# Reading a minibinder interface on a SAM-dependent methyltransferase

The binder covers a patch where short strands, helical turns and loops meet, offering exposed backbone, a leucine and a tyrosine to pack against, and acidic side chains. The target is a SAM-dependent methyltransferase from the Burkholderia cepacia complex, and the binder has 67 residues.

Target sequence: MAYVRELKKLPLPVGCARVPGAYWTPDAAFVDELVKFLCARPVLEVFAGNGYLAAQLAARGVRITATSLFAGHDAHERGVYYNVKELDAVAAVRQEGARHEVLLLSWPTVTPAALAAVEAWGPGRDVVFVGEVTDYAKGHLGGCATDEFFERLAFHHQFKSYKGTMLEAAMVGRLNRGQPGTIRQVT

Starting binder: HMTPEERKQKELKELRGQLSFMRFQERHYIRLLKNGEGDEAQNKYKLKRVQAYKKKVEARIREVEAQ

Co-folded model of the target and the binder:
């Protein structure tokens, strides 16, 4: 069961200015590029934190439902920029997924929760990932999600306006197969 | 069709590229920790992870060189 909590509402900085307590603050150029990609499709965000990205997207007319876990997260205690529902990622997808067309993961924790959410979201449906990427072939060891997450998703688009460290990217992908851990040949 | 020597040299080039980037990442996290920049716990985790995989890549390079 999830409820929108009445937390202190923070004023939204113009131009995506950096905010205290955030792991990351989106660049306005990236947000504008993401809005174009979304093309008016409703968005479900998991790992939304204090809702800063959701607020910037909503300010640009995006229909977005933002969800996060609040426990152990100091940013929520200082307030939120958007109405963030208290749901873990899998629960969010199970409860809200059918009413949305894009799943957005922003800086998912280094746990199995990101892949589990994408599995519940299902194959053939767009997923936007923002965060640190793990790609052993390049020697890139990111701090988001798990190795299996990056093995199981096929990424086919990267947002050119995204600015970050050498490990960071914003990408669009989809779940490779409907069955985790099983490979079947079709004759 | 690559020869065995051509496959060996291609793999070494890729591994050396990975190692170079990992050494850059290692120096980066060491610097952040020394300067007290960013999240200390996350940077310690990232440093340990890079150092562990760097050792695996170094070992793989030695293995391929011996082929």
């Amino acid at each position: 069961m999830a409820y929108v909590r009445e937390l202190k509402k923070l004023p939204l900085p113009v131009g995506c200015a950096r905010v205290p307590g955030a792991y990351w603050t989106p660049d306005a150029a990236f947000v504008d590029e993401l809005v174009k990609f979304l093309c008016a499709r409703p968005v479900l965000e998991v790992f939304a934190g204090n809702g800063y990205l959701a607020a910037q997207l909503a300010a640009r007319g995006v229909r977005i439902t933002a969800t996060s876990l609040f426990a152990g997260h100091d940013a929520h205690e200082r307030g939120v920029y958007y109405n963030v529902k208290e749901l873990d990622a899998v629960a969010a997808v199970r409860q809200e997924g059918a009413r949305h067309e894009v799943l957005l993961l922003s800086w998912p924790t280094v746990t199995p929760a990101a892949l589990a959410a994408v599995e519940a979201w299902g194959p053939g449906r767009d997923v936007v990932f923002v965060g640190e990427v793990t790609d052993y072939a390049k020697g890139h060891l990111g701090g988001c999600a798990t190795d299996e997450f990056f093995e199981r998703l096929a990424f086919h688009h990267q947002f050119k306006s995204y600015k970050g460290t050498m490990l960071e990217a914003a990408m669009v992908g989809r779940l490779n197969r409907g069955q985790p851990g099983t490979i079947r040949q079709v004759t | 069709h690559m020869t065995p020597e051509e496959r060996k040299q291609k793999e070494l080039k890729e591994l050396r590229g990975q190692l170079s980037f990992m050494r850059f990442q290692e120096r980066h996290y060491i610097r952040l920790l020394k300067n007290g920049e960013g999240d200390e716990a996350q940077n310690k985790y990232k440093l340990k992870r890079v150092q562990a995989y760097k050792k695996k890549v170094e070992a793989r390079i030695r293995e391929v060189e011996a082929q």

Structures and outcomes here are computed, not measured, with each swap's effect inferred from the predicted quality of the interface.

Initially, the binder's first helix lays Gln18, Phe21, Met22 and Gln25 along the target's Ala137, Gly139, His140 and Met166. From its second helix, Lys46 and Arg49 form salt bridges with the target's Glu132 and Asp147 respectively, while Tyr53 rests on the target's Tyr136 and Leu141. Each candidate is made from the running best and compared with it.

## The helices around Gly139 and Leu141 of the target

The first candidate swaps methionine 22 to tyrosine and glutamine 25 to aspartate, and ranks worse. Originally, the binder's Met22 packs on the target's Gly139 and its Gln25 hydrogen-bonds to that glycine's backbone. The candidate has no reliable placement, so ring bulk and a shorter, charged side chain are only possible explanations.

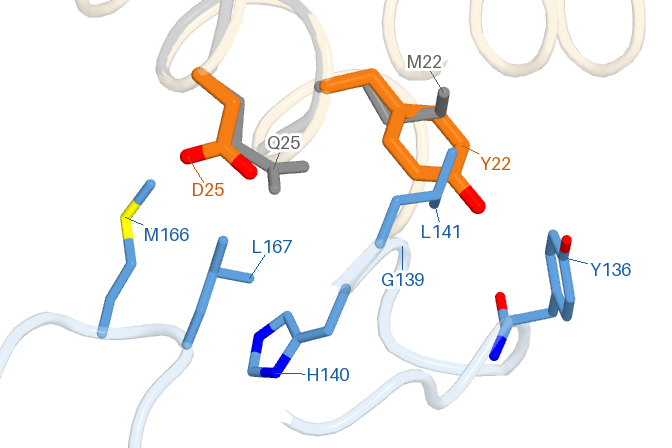
Methionine 22 to tyrosine and glutamine 25 to aspartate, overlaid on the earlier pose near Gly139 and Leu141, with old side chains gray, new ones orange and target residues blue. In every panel, a dashed line is a polar contact in that particular model; only those that persist from model to model count as bonds in the text.

Swapping glutamine 42 to tyrosine and tyrosine 53 to phenylalanine sends computed binding sharply down. The binder's Gln42 has no lasting contact to lose, and phenylalanine keeps the ring that meets the target's Tyr136 and Leu141. The missing hydroxyl may matter, but the pose is uncertain and either swap could be responsible.

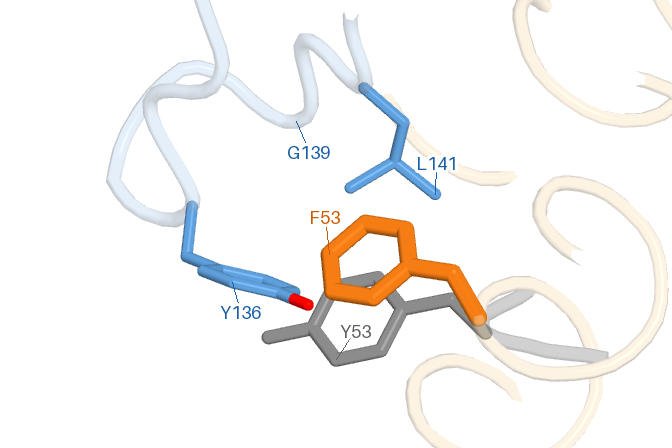
Tyrosine 53 to phenylalanine, beside the target's Tyr136, Gly139 and Leu141.

Glutamine 25 to isoleucine with lysine 46 to alanine is predicted to impair binding severely. The new side chains can supply neither the hydrogen bond to the target's Gly139 nor the salt bridge to its Glu132. No dependable pose emerges, and the two costs cannot be separated.

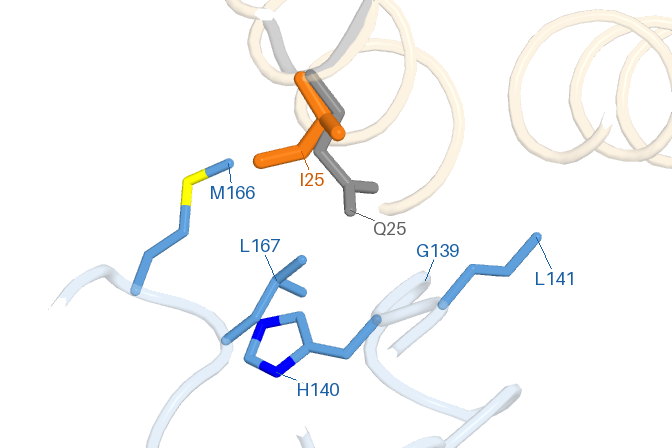
Glutamine 25 to isoleucine, overlaid on the earlier pose near the target's Gly139, His140 and Leu141.

Methionine 22 to leucine with glutamine 42 to glutamate ranks better. The binder's Leu22 keeps the contact with the target's Gly139 and also reaches Leu141, a natural partner for a branched hydrocarbon. Its Glu42 now lies against the target's Val110. Either gain could explain the result, and both swaps enter the running best.

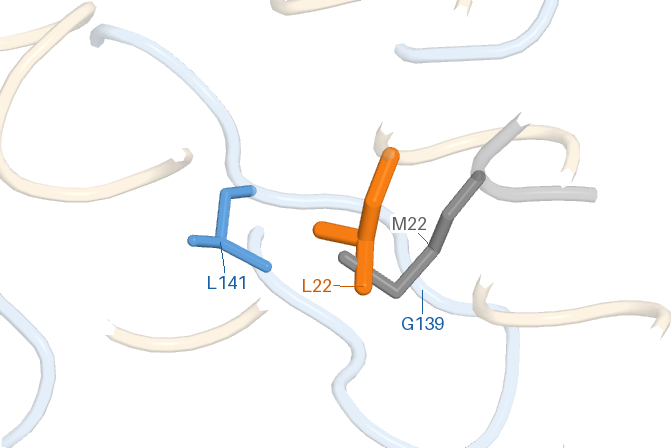
Methionine 22 to leucine, with the target's Gly139 and Leu141.

Leucine 22 to glutamine, on its own, is expected to hurt. A hydrogen bond to the target's Gly139 backbone replaces packing on Gly139 and Leu141. The binder's Tyr53 picks up Gly139, but its Gln18 loses hold of the target's Ala137 and Gly139. Nonpolar packing here appears more valuable than the new bond.

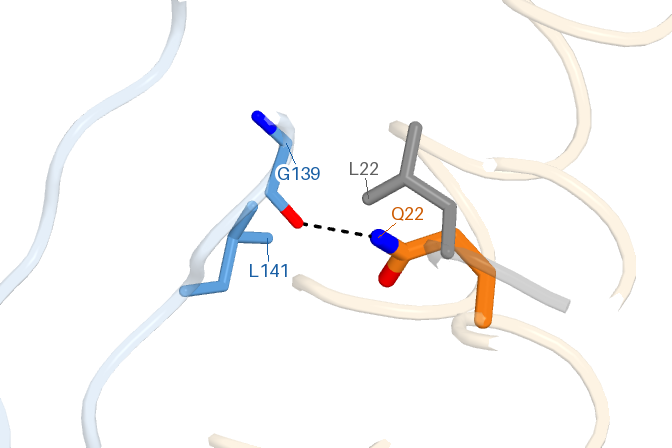
Leucine 22 to glutamine, with the target's Gly139 and Leu141.

## The second helix and the target's outer loops

Tyrosine 45 to leucine with tyrosine 53 to histidine gives a poorer predicted binder. The binder's Leu45 loses the tyrosine's contact with the target's Val110. Its His53 still meets the target's Tyr136 and Leu141, but gives up Gln185 and Val186, including a hydrogen bond to the Val186 backbone. The binder's Arg60 also leaves Val186. Both replacements may simply be too short.

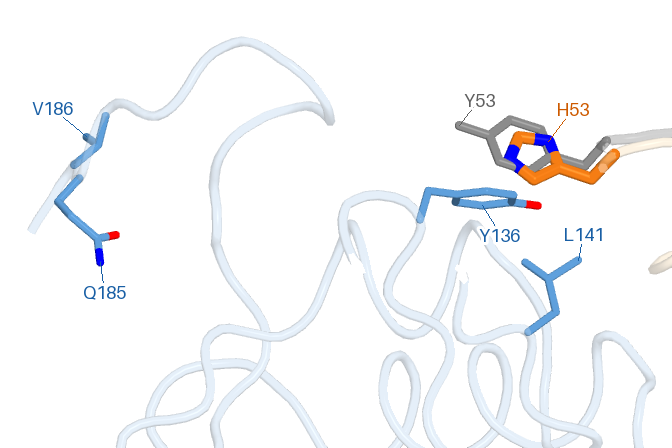
Tyrosine 53 to histidine, among the target's Tyr136, Leu141, Gln185 and Val186.

Computed binding falls steeply with phenylalanine 21 to glutamine and arginine 49 to valine. In the running best, Phe21 covers the target's His140, Met166 and Leu167, while Arg49 hydrogen-bonds to its Thr134, Tyr136 and Gly142 backbone and pairs with Asp147. Valine cannot make those polar links, a plausible cause, though the paired swaps and unsettled pose leave it unproven.

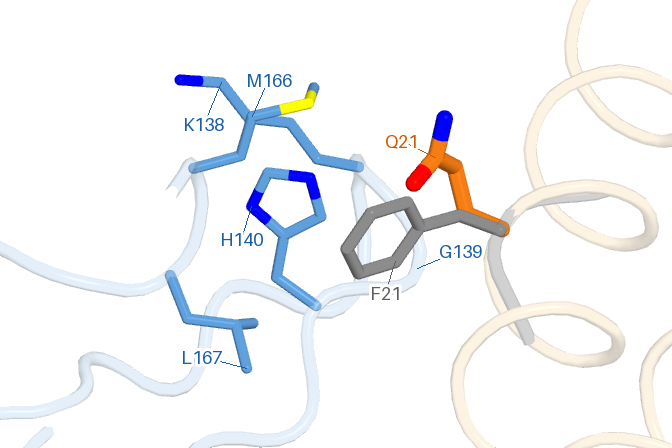
Phenylalanine 21 to glutamine, overlaid on the earlier pose near the target's His140, Met166 and Leu167.

## The target's stretch from Ala137 to Leu141

Glutamine 25 to histidine ranks far worse. In the running best, this glutamine hydrogen-bonds to the target's Leu141 backbone; with histidine, the binder cannot be placed with confidence. Since this is a lone swap, the position clearly matters to the prediction, probably through the reach and geometry of its flexible amide.

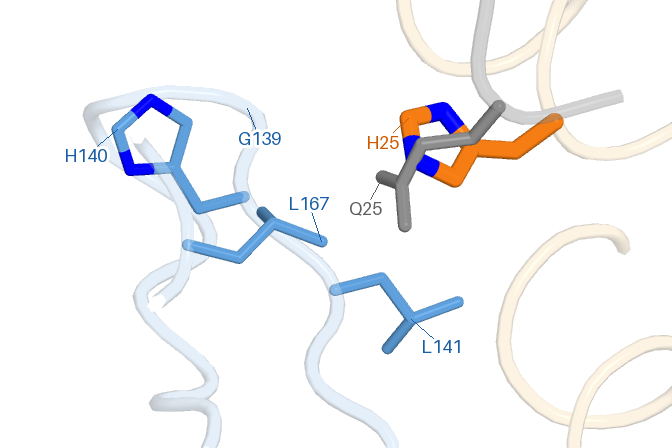
Glutamine 25 to histidine, near the target's Gly139, His140 and Leu141.

Glutamine 18 to histidine with arginine 60 to aspartate is expected to hurt badly. The binder's His18 keeps the glutamine's contacts with the target's Ala137 and Gly139 and adds Lys138. However, the binder's Asp60 and Tyr53 both lose the target's Val186, and its Leu22 leaves Gly139. The losses suggest trouble at the Val186 end, without isolating either swap.

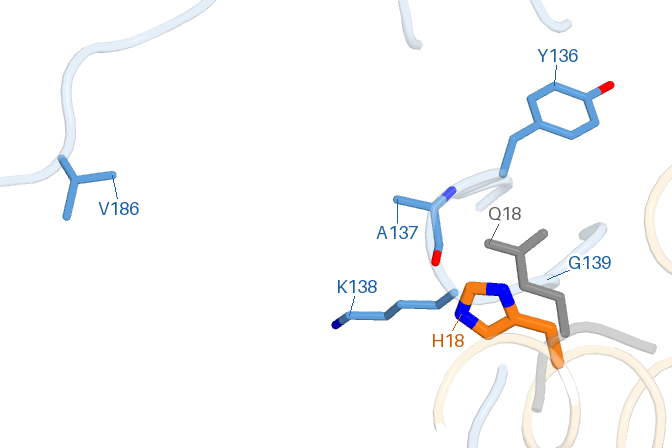
Glutamine 18 to histidine, near the target's Ala137, Lys138 and Gly139.

Phenylalanine 21 to methionine is predicted to improve binding. The binder's Met21 retains the target's His140 and Met166 and trades Leu167 for Gly139, while its Gln25 gains a hydrogen bond to the Gly139 backbone. A flexible chain may let the helix settle more snugly than the ring does. Met21 joins the running best.

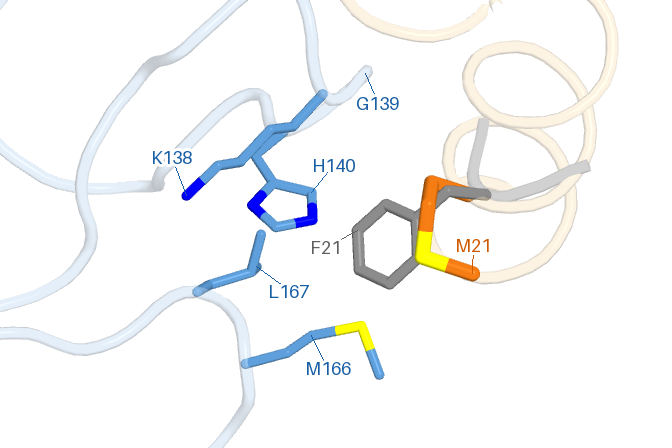
Phenylalanine 21 to methionine, near the target's Gly139, His140, Met166 and Leu167.

Glutamine 18 to tyrosine with tyrosine 53 to leucine makes a much poorer predicted binder. One swap removes the amide that bonds to the target's Ala137 backbone, and the other removes the ring spanning its Tyr136, Leu141 and Val186. Without a trustworthy pose, their separate effects are unknown.

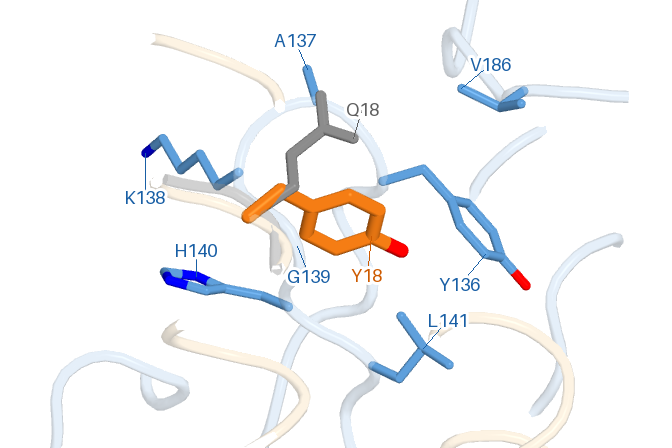
Glutamine 18 to tyrosine, overlaid on the earlier pose near the target's Ala137, Lys138 and Gly139.

With leucine 22 to phenylalanine and glutamine 25 to asparagine, computed binding goes far down. Both original residues contact the target's Gly139 and Leu141. The ring may crowd that spot, and the shorter amide may miss the backbone, but the prediction settles on no clear arrangement.

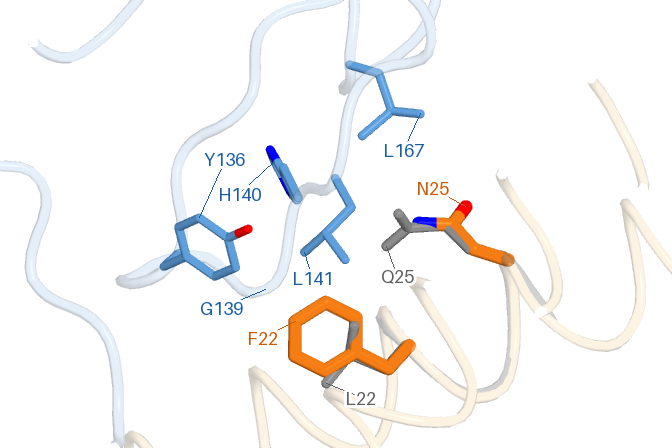
Leucine 22 to phenylalanine and glutamine 25 to asparagine, overlaid on the earlier pose near the target's Gly139 and Leu141.

## The center and margins of the patch

Glutamate 42 to arginine with tyrosine 53 to isoleucine ranks much worse, and the binder shifts. Its Arg42 leaves the target's Val110 and only grazes the target's Tyr23, while its Ile53 keeps just Leu141. The binder's Gln18 loses its bond to the target's Ala137, and its Met21 and Arg60 lose the target's Met166 and Val186. Either charge reversal or ring loss could drive this.

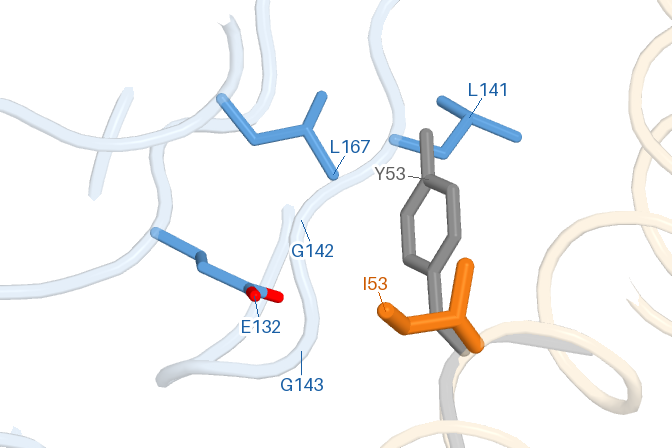
Tyrosine 53 to isoleucine, with the old binder overlaid on the new pose near the target's Leu141, Gly142 and Gly143.

Methionine 21 to serine with lysine 56 to threonine leaves predicted binding about the same. The binder's Ser21 gives up the target's His140 and Met166 but hydrogen-bonds to the Gly139 backbone, perhaps compensating. Its Thr56 loses only the lysine's faint contact with the target's C-terminal tail. Neither swap is carried forward.

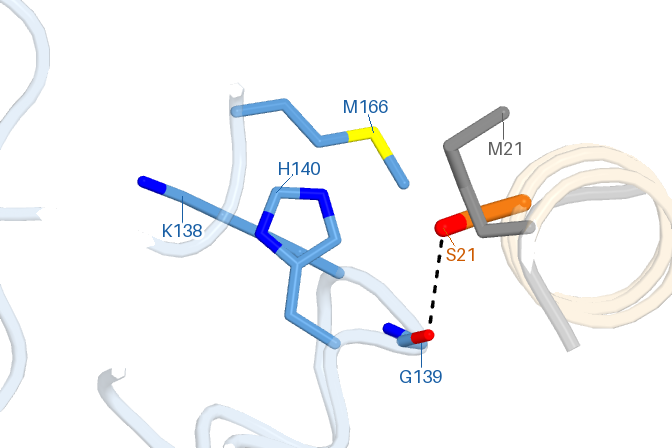
Methionine 21 to serine, near the target's Gly139, His140 and Met166.

Arginine 49 to histidine with tyrosine 53 to lysine is predicted to impair binding greatly. Histidine is shorter and mostly neutral, a poor substitute opposite the target's Asp147, and lysine offers no ring to the target's Tyr136 and Leu141. This reasoning rests on the old contacts, since the new placement is unreliable.

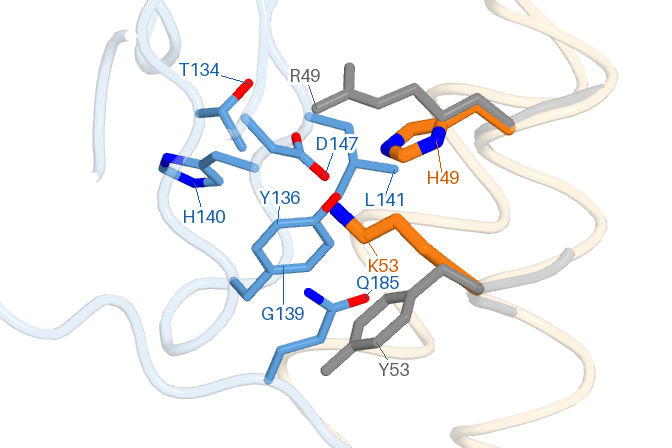
Arginine 49 to histidine and tyrosine 53 to lysine, overlaid on the earlier pose near the target's Tyr136, Leu141 and Asp147.

Histidine 1 to serine with tyrosine 29 to isoleucine is expected to help. The binder's Tyr29 only brushes the target's Glu132 and Leu141, and neither new residue makes a lasting contact, so the contacts do not explain the gain. Both swaps are kept.

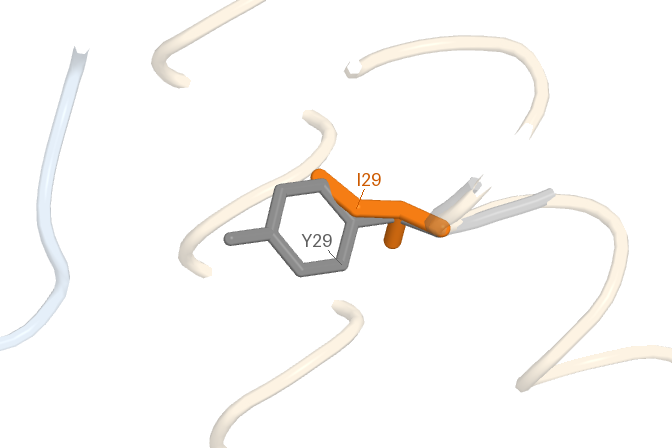
Tyrosine 29 to isoleucine, with the old binder overlaid on the new pose and no target residue close enough to draw.

## What this surface wants

The best design overall carries Ser1, Met21, Leu22, Ile29 and Glu42. It ranks far better than the start, with a confidently predicted interface.

Final binder: SMTPEERKQKELKELRGQLSMLRFQERHIIRLLKNGEGDEAENKYKLKRVQAYKKKVEARIREVEAQ

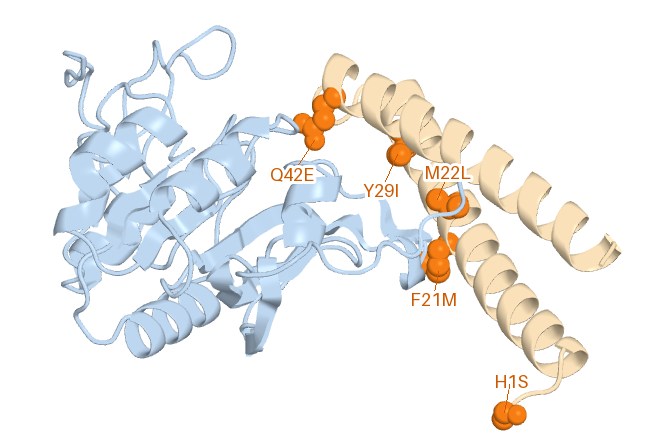
The final complex, with the target pale blue, the binder pale orange and side chains that differ from the start as orange spheres.

On the binder's first helix, the predictions favor glutamine at 25, bonding to the target's Gly139 and Leu141 backbone, beside a medium-sized nonpolar residue such as leucine at 22. At 21, methionine does better than phenylalanine, and serine appears tolerable. The binder's Gln18 and Phe24 extend the packing to the target's Ala137 and Met166 respectively.

On the second helix, they favor keeping Lys46 and Arg49 opposite the target's Glu132 and Asp147, and Tyr53 bridging its Tyr136, Leu141 and Val186. At the margins, the binder's Glu42 hydrogen-bonds to the target's Tyr23, while its Tyr45 and Arg60 rest on the target's Val110 and Val186. Evidence for this helix comes entirely from paired swaps, so individual roles are less certain.

The predictions argue against glutamine or large rings at binder position 22, though the rings appear only in pairs, and against replacing Gln25, Arg49 or Tyr53: every candidate that alters one of those residues ranks worse.